Interviewer: The target is a lytic transglycosylase domain-containing protein from Alteromonadales, possibly just one domain of it: MKWYDRAIFTLAKVGYLNDVDLRFPLGFESEITHYAGQQKINPAWAFAITRRESSFMSDANSPAGAKGLMQIMPGTAKQLARKKVSNRYLFKAKNNIKLGTKYLRDLLDRHDGNQVLATAAYNAGPYRVKSWLKNAESLPADVWIETIPFKETREYVKSVLAYQQIYQHKVGQAASLFDHIIAMSINE

The starting design is a 66-residue minibinder: SSLSYEEQHRELDRQFDREREQFSVRFRRLFSSENATEESVRRLNRQFDRMVDEFDARFDRLDRLQ

Backbone model:
């Protein structure tokens, strides 16, 4: 059974209107829509990342030191802002979303627009994803996801893709994300 | 006798971390209660945002004295 069958099953579970609105709020909608637009990325993807990273809790702070709504590491923030920024800066929703959507754009560019690779890199870092692609044969994206060595990253990518399908529905986008993923190939 | 800029900055950082941790408890309690609503989550996020703004103002005042 392919992993996207489980993602479809998750969508069926959240098909109840009350559960969808509670489980998948359009949190920080104006900020996410604005900054995703500035970065020319799908806002549904940014909603999905934020939902997975913090559940829209602006105070989120991981044991590893990731901060705020999109769980940005201070080192990543320094690179994106081209200056050191305070933890308080990262806990401000507007600042966090601005940097997080900028990071998603950077990761897309590193992976030639491949959102599956960019999503994996958001969790595991771009250098680990690059190393996983070395000497890899071309694989369909859904198969490649199952080859990700880190269980955490594998589950992260599946969750974000499932969440993005939900958010695409909530923002009125008709295209099926899973049909796109089935057609996609992952290469070195 | 008076605290240095660096000592005052560290004290403000510690105070901010304590306030953030208190919010962390409130957030975890809200989501574990199954009584979370979109409005209650939004309200708690607004309160957190105002707390961060308050500390930004305190840090700005400290920086102006530097």
């Amino acid at each position: 059974m392919k992993w996207y069958d489980r993602a479809i099953f998750t969508l069926a579970k959240v098909g109840y209107l009350n559960d969808v609105d509670l489980r998948f709020p359009l949190g920080f909608e104006s900020e996410i829509t604005h900054y995703a637009g500035q970065q020319k990325i799908n806002p549904a993807w940014a909603f999905a990342i934020t939902r997975r990273e913090s559940s829209f809790m602006s105070d989120a702070n991981s044991p590893a030191g990731a901060k705020g709504l999109m769980q940005i590491m201070p080192g990543t923030a320094k690179q994106l802002a081209r200056k050191k920024v305070s933890n308080r800066y990262l806990f401000k929703a507007k600042n966090n979303i601005k940097l997080g959507t900028k990071y998603l754009r950077d990761l897309l560019d590193r992976h030639d627009g491949n959102q599956v690779l960019a999503t994996a890199a958001y969790n595991a870092g771009p250098y680990r994803v690059k190393s996983w692609l070395k000497n890899a044969e071309s694989l369909p994206a859904d198969v490649w996801i199952e080859t990700i060595p880190f269980k955490e990253t594998r589950e992260y990518v599946k969750s974000v893709l499932a969440y993005q399908q939900i958010y695409q529905h909530k923002v009125g986008q008709a295209a099926s994300l899973f049909d796109h993923i089935i057609a996609m190939s992952i290469n070195e | 006798s008076s605290l240095s800029y660096e000592e005052q900055h560290r004290e403000l950082d510690r105070q901010f971390d304590r306030e953030r941790e208190q919010f962390s408890v409130r957030f975890r309690r809200l989501f574990s209660s199954e009584n979370a609503t979109e409005e209650s989550v939004r309200r708690l996020n607004r309160q957190f945002d105002r707390m961060v703004d308050e500390f930004d103002a305190r840090f700005d005042r400290l920086d102006r004295l530097q």

Where do they meet?

Designer: The binder lays two helices across a mostly loop-built site. Its F27 and F31 rest on target M57, while its F16, R20 and F48 gather around target F91. Binder N45 hydrogen-bonds to the target's F56 and S58, and binder aspartates pair with the target's R88 and K92. All structures and binding effects here are predicted, not measured.

Interviewer: The first round makes two mutations, R to G at position 20 and F to W at position 59. What happens?

Designer: Predicted binding is much weaker, with no reliable pose. Binder R20 lies against target N61 and F91, and binder F59 against target R88. Glycine removes a side chain and tends to loosen helices, while tryptophan adds bulk. Either could be responsible.

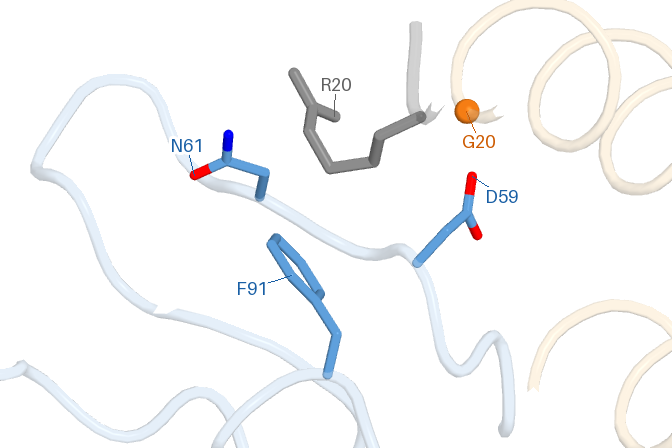
R to G at position 20 near target D59, N61 and F91, with the old side chain gray, the new orange and target residues blue. Each close-up shows one of several predicted models, with close polar atoms joined by dashes; only those that persist from model to model count as bonds in the text.

Interviewer: And N to M at position 45?

Designer: It ranks far worse and has no convincing pose. From helix 2, asparagine touches target F28 and hydrogen-bonds to target S58 and the F56 backbone. Methionine cannot replace those bonds, which probably anchor the helix.

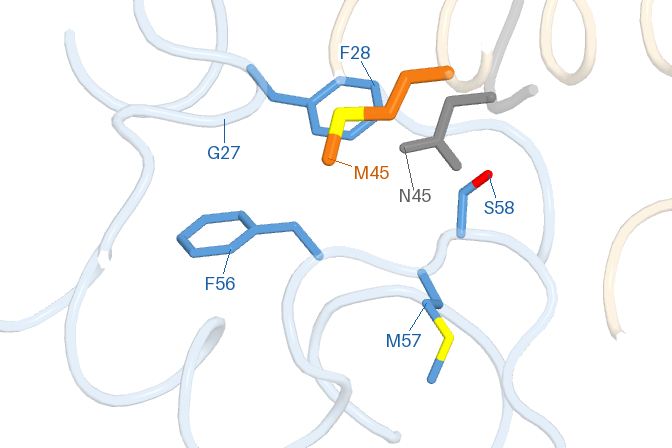
N to M at position 45, with target F28, F56 and S58.

Interviewer: What about D to Y at position 13 with F to D at position 27?

Designer: The pair is predicted to be strongly deleterious, and the pose becomes uncertain. Helix 1 gives up D13's salt bridge to target R88 and F27's packing on target M57 and D59. The new aspartate might also repel D59, but the effects cannot be separated.

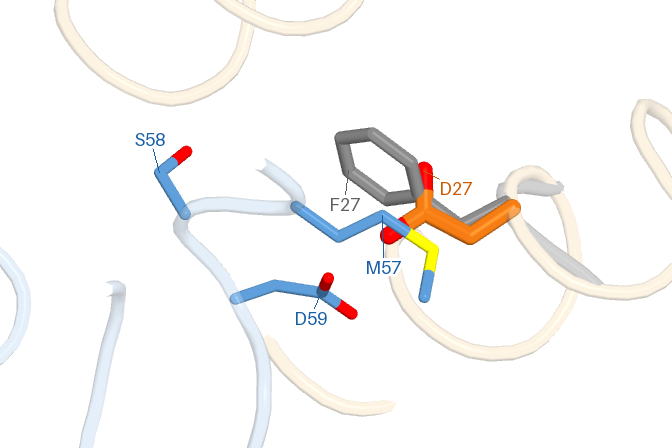
F to D at position 27, overlaid on the parent's pose, with target M57, S58 and D59.

Interviewer: F to L at position 48?

Designer: It underperforms badly in silico, with no dependable placement. The helix 2 ring covers target S58, D59 and F91. Leucine is hydrophobic too, but presumably lacks the broad, flat face to span them.

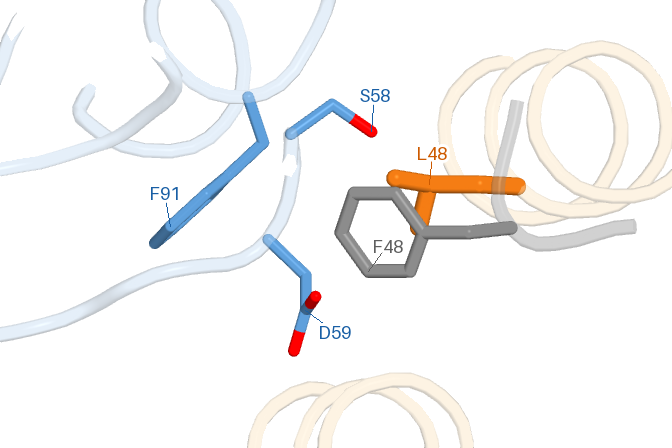
F to L at position 48, with target S58, D59 and F91.

Interviewer: Next come F to I at position 31 and V to L at position 52.

Designer: Together they rank far better and become the parent. Binder I31, on helix 1, keeps the contact with target M57. On helix 2, valine touches only target K92, whereas the longer leucine also reaches F91. Binder F16 loses touch with F91, and binder S24 its backbone hydrogen bond to target D59. Better filling beside F91 may explain the gain, though neither mutation is tested alone.

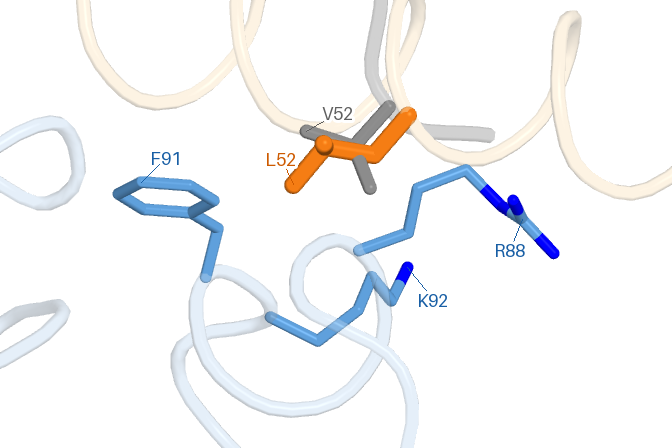
V to L at position 52, with target R88, F91 and K92.

Interviewer: How does V to L at position 41 fare?

Designer: It is predicted to be beneficial and is carried forward. On helix 2, valine only grazes target F56, while leucine brushes S55, F56 and M57. It may fill spare room, but such light contacts explain little.

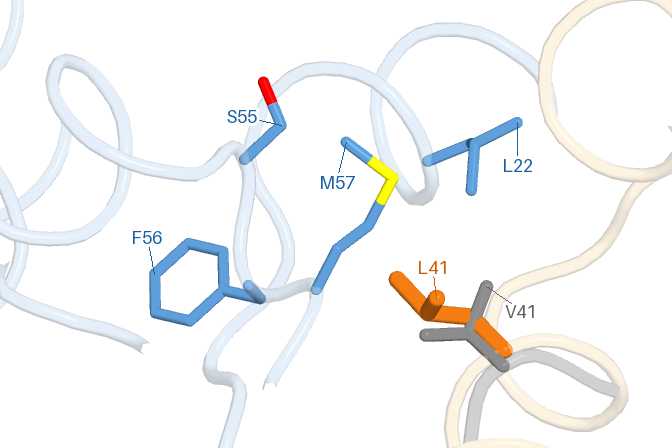
V to L at position 41, with target S55, F56 and M57.

Interviewer: E to S at position 38, plus F to I at position 48?

Designer: Far worse in the ranking, with no settled pose. Serine shortens a helix 2 side chain lying on target P25, and isoleucine removes the ring beside target F91. Losing that ring could suffice, judging by the earlier leucine, so serine's effect is unknown.

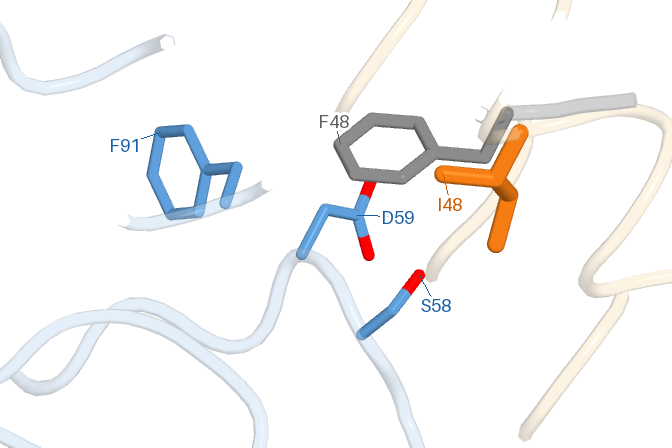
F to I at position 48, with target S58, D59 and F91.

Interviewer: F to L at position 27?

Designer: That is predicted to be very harmful, leaving no trustworthy pose. This time binder F27 changes alone, which suggests that covering target M57 and D59 takes more than a smaller hydrophobic side chain.

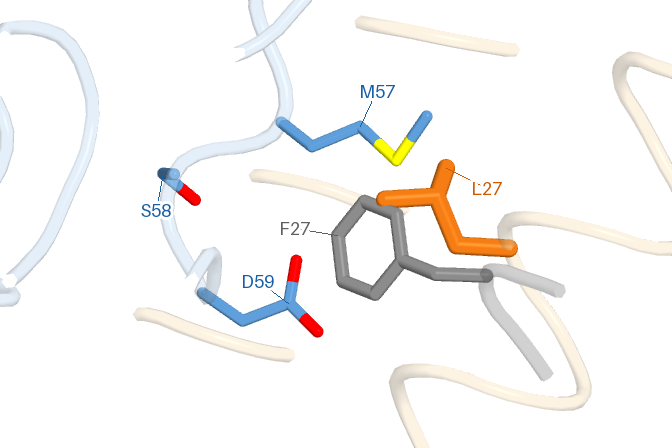
F to L at position 27, with target M57, S58 and D59.

Interviewer: What does L to M at position 52 do?

Designer: It weakens predicted binding sharply. Methionine keeps target F91 and K92 and adds R88, while K92's salt bridge moves from binder D49 to D56. Binder F16 and S24 even regain their lost contacts. Methionine's flexibility may cost something, but the contacts don't account for the drop.

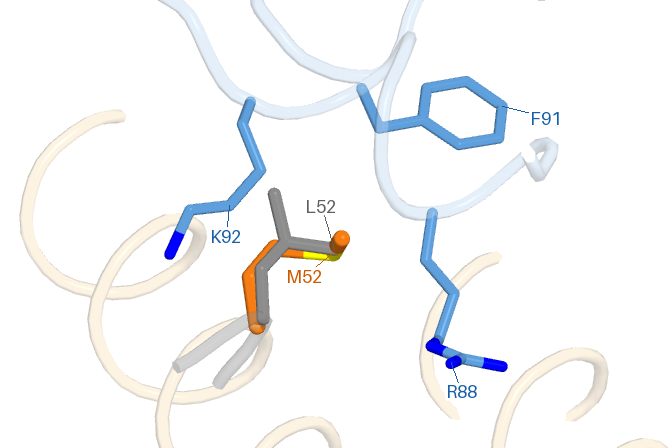
L to M at position 52, with target R88, F91 and K92.

Interviewer: And L to A at position 52?

Designer: Alanine ranks far below the parent. It touches target K92 but no longer F91, probably leaving a gap, although binder F16 returns to F91. Again K92 trades binder D49 for D56.

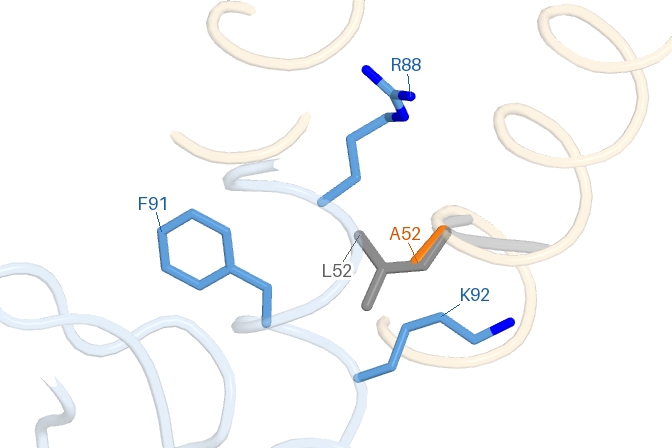
L to A at position 52, with target R88, F91 and K92.

Interviewer: F to N at position 16?

Designer: It is predicted to be highly deleterious. The helix 1 ring lies against target R88, whereas asparagine makes no lasting contact. The binder shifts, its N45 loses hydrogen bonds to the target backbone, and its E38 leaves target P25 for E29, a like charge. The ring seems to help hold the whole pose.

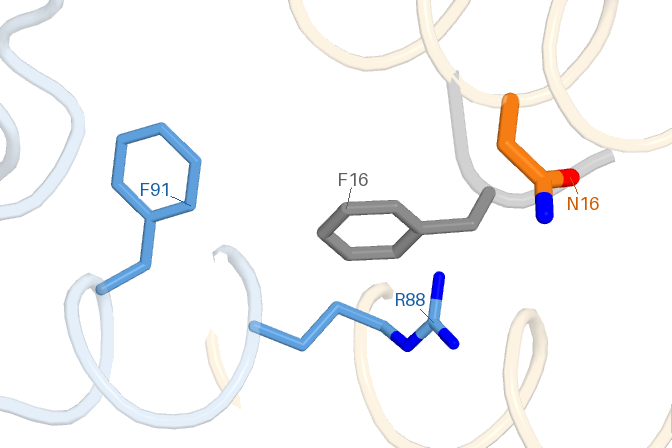
F to N at position 16, with target R88 and F91.

Interviewer: F to D at position 48?

Designer: Predicted binding is far weaker, and no clear pose emerges. Aspartate strips the ring from target F91 and would put a negative charge near target D59, both likely costs.

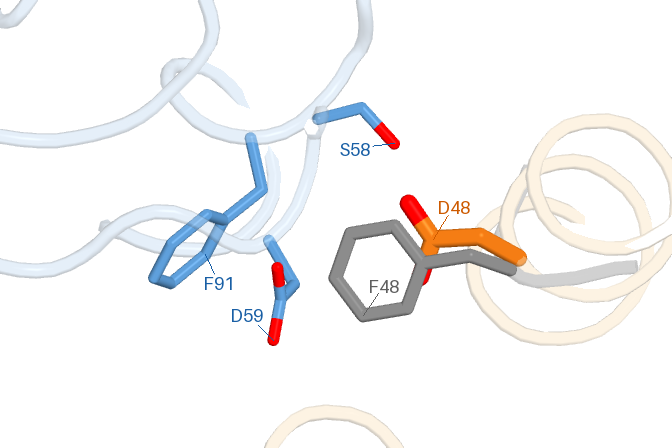
F to D at position 48, overlaid on the parent's pose, with target S58, D59 and F91.

Interviewer: F to Y at position 59?

Designer: It is predicted to be neutral, so the parent stays. Either ring, late in helix 2, rests on target R88, and the hydroxyl apparently adds little.

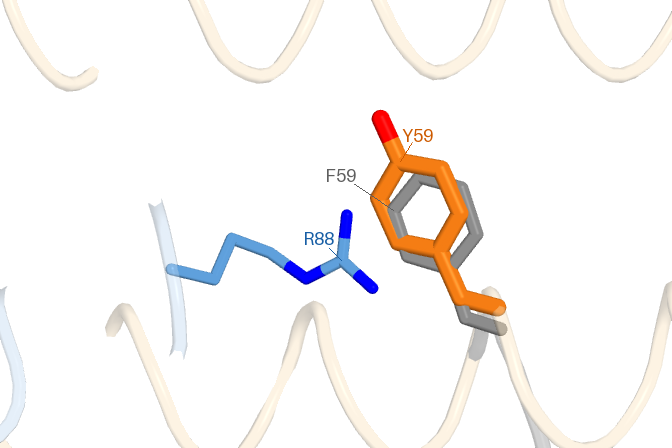
F to Y at position 59, with target R88.

Interviewer: Suppose F to L at position 48 comes with L to Y at position 52?

Designer: The combination underperforms heavily in silico and cannot be placed reliably. Both positions border target F91, and a ring at 52 evidently does not make up for the one lost at 48. Tyrosine's own effect is unresolved.

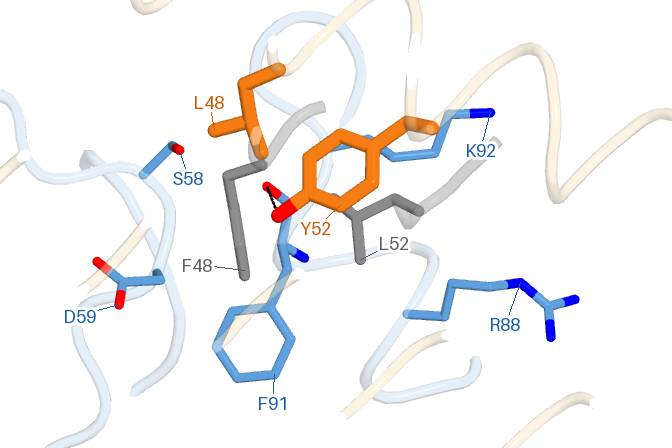
F to L at position 48 and L to Y at position 52, with target S58, D59, R88, F91 and K92.

Interviewer: L to F at position 52?

Designer: It ranks worse, though less severely than methionine or alanine. The ring touches target R88 as well as F91 and K92, and binder F16 and S24 recover their contacts. As with methionine, more contact is no improvement, so shape may matter more.

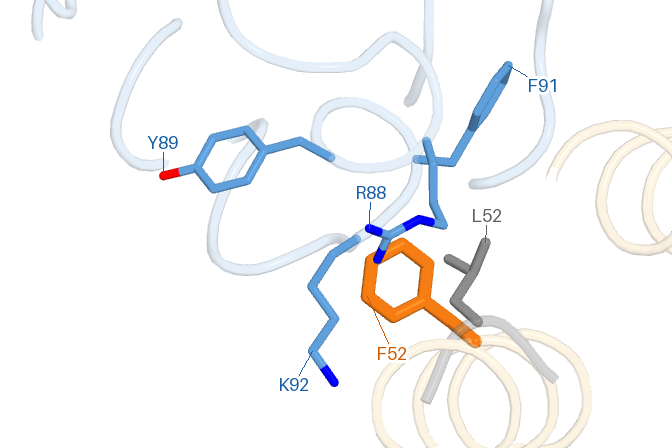
L to F at position 52, with target R88, F91 and K92.

Interviewer: R to L at position 20, with L to F at position 41?

Designer: They are predicted to be very harmful, with no credible pose. Leucine replaces the long, charged side chain lying on target F91, and phenylalanine might crowd target S55, F56 and M57. Neither can be singled out.

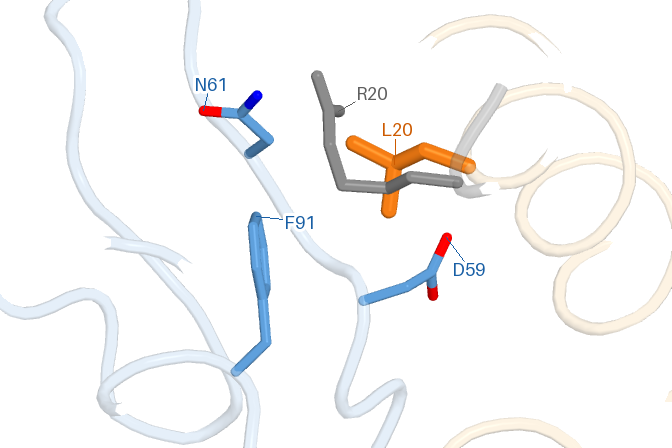
R to L at position 20, with target D59, N61 and F91.

Interviewer: L to I at position 52?

Designer: Isoleucine is predicted to be harmless but no better, so leucine stays. It touches the same target F91 and K92, consistent with a branched side chain of this size fitting there. Binder F16 regains F91 and binder D49 bonds to the target's A93 backbone, without net benefit.

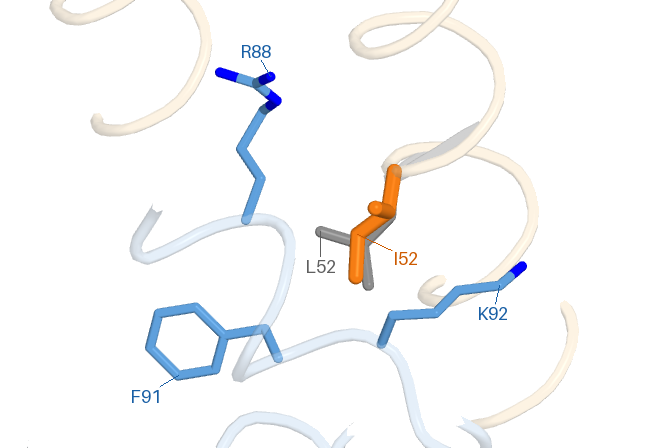
L to I at position 52, with target R88, F91 and K92.

Interviewer: D to E at position 49?

Designer: It outperforms the parent in silico and is kept. On helix 2, the longer glutamate still lies against target K92 but exchanges the salt bridge for a hydrogen bond to the A93 backbone. The pose shifts: binder R20 gains a salt bridge and hydrogen bond to target D59, and binder F16 returns to F91. Meanwhile binder E38 leaves P25, and binder N45 loses its bonds to the target backbone. Since aspartate reaches A93 without benefit in the previous round, the gain may come from the wider rearrangement.

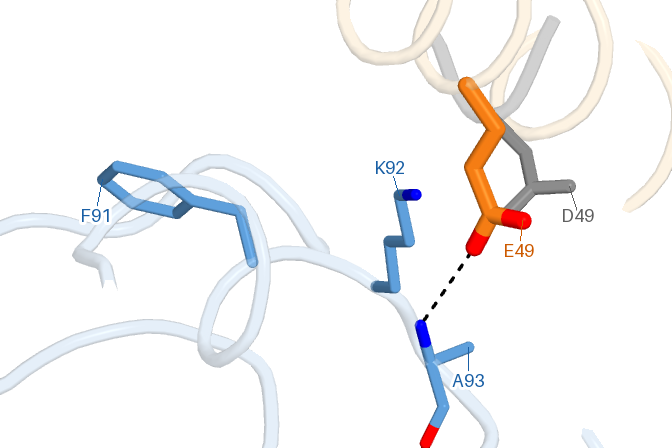
D to E at position 49, with target F91, K92 and A93.

Interviewer: Which design is best overall?

Designer: That one, carrying I31, L41, E49 and L52. It ranks far above the start, and its modelled interface is confident: SSLSYEEQHRELDRQFDREREQFSVRFRRLISSENATEESLRRLNRQFERMLDEFDARFDRLDRLQ

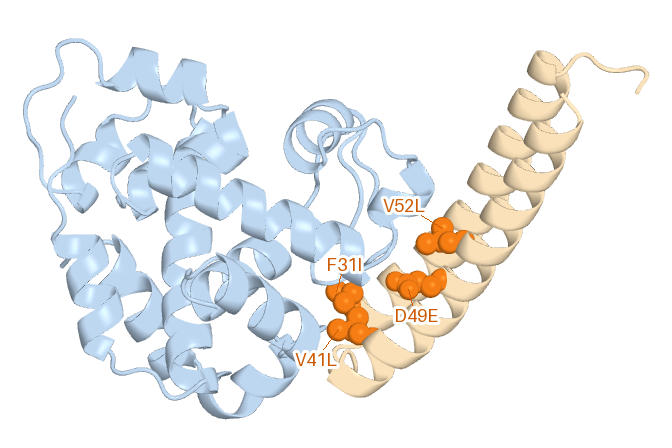
The final complex, target pale blue and binder pale orange, with side chains that differ from the start as orange spheres.

Interviewer: So what does this target want from a binder?

Designer: The predictions favor phenylalanine at binder positions 16, 27 and 48, covering target R88, M57, D59 and F91. They favor leucine or isoleucine at 52, between target F91 and K92, leucine at 41 by target F56, and phenylalanine or tyrosine at 59 against target R88.

Among polar binder residues, they favor N45 bonding to target S58 and E49 reaching target A93. The best model also pairs binder R20 with target D59, and binder D53 and D56 with the basic K92 and R88 patch, though no round isolates those residues, or I31.

The changes to avoid, by these predictions, are smaller or polar replacements for the rings at 16, 27 and 48, methionine at 45, and alanine, methionine or phenylalanine at 52.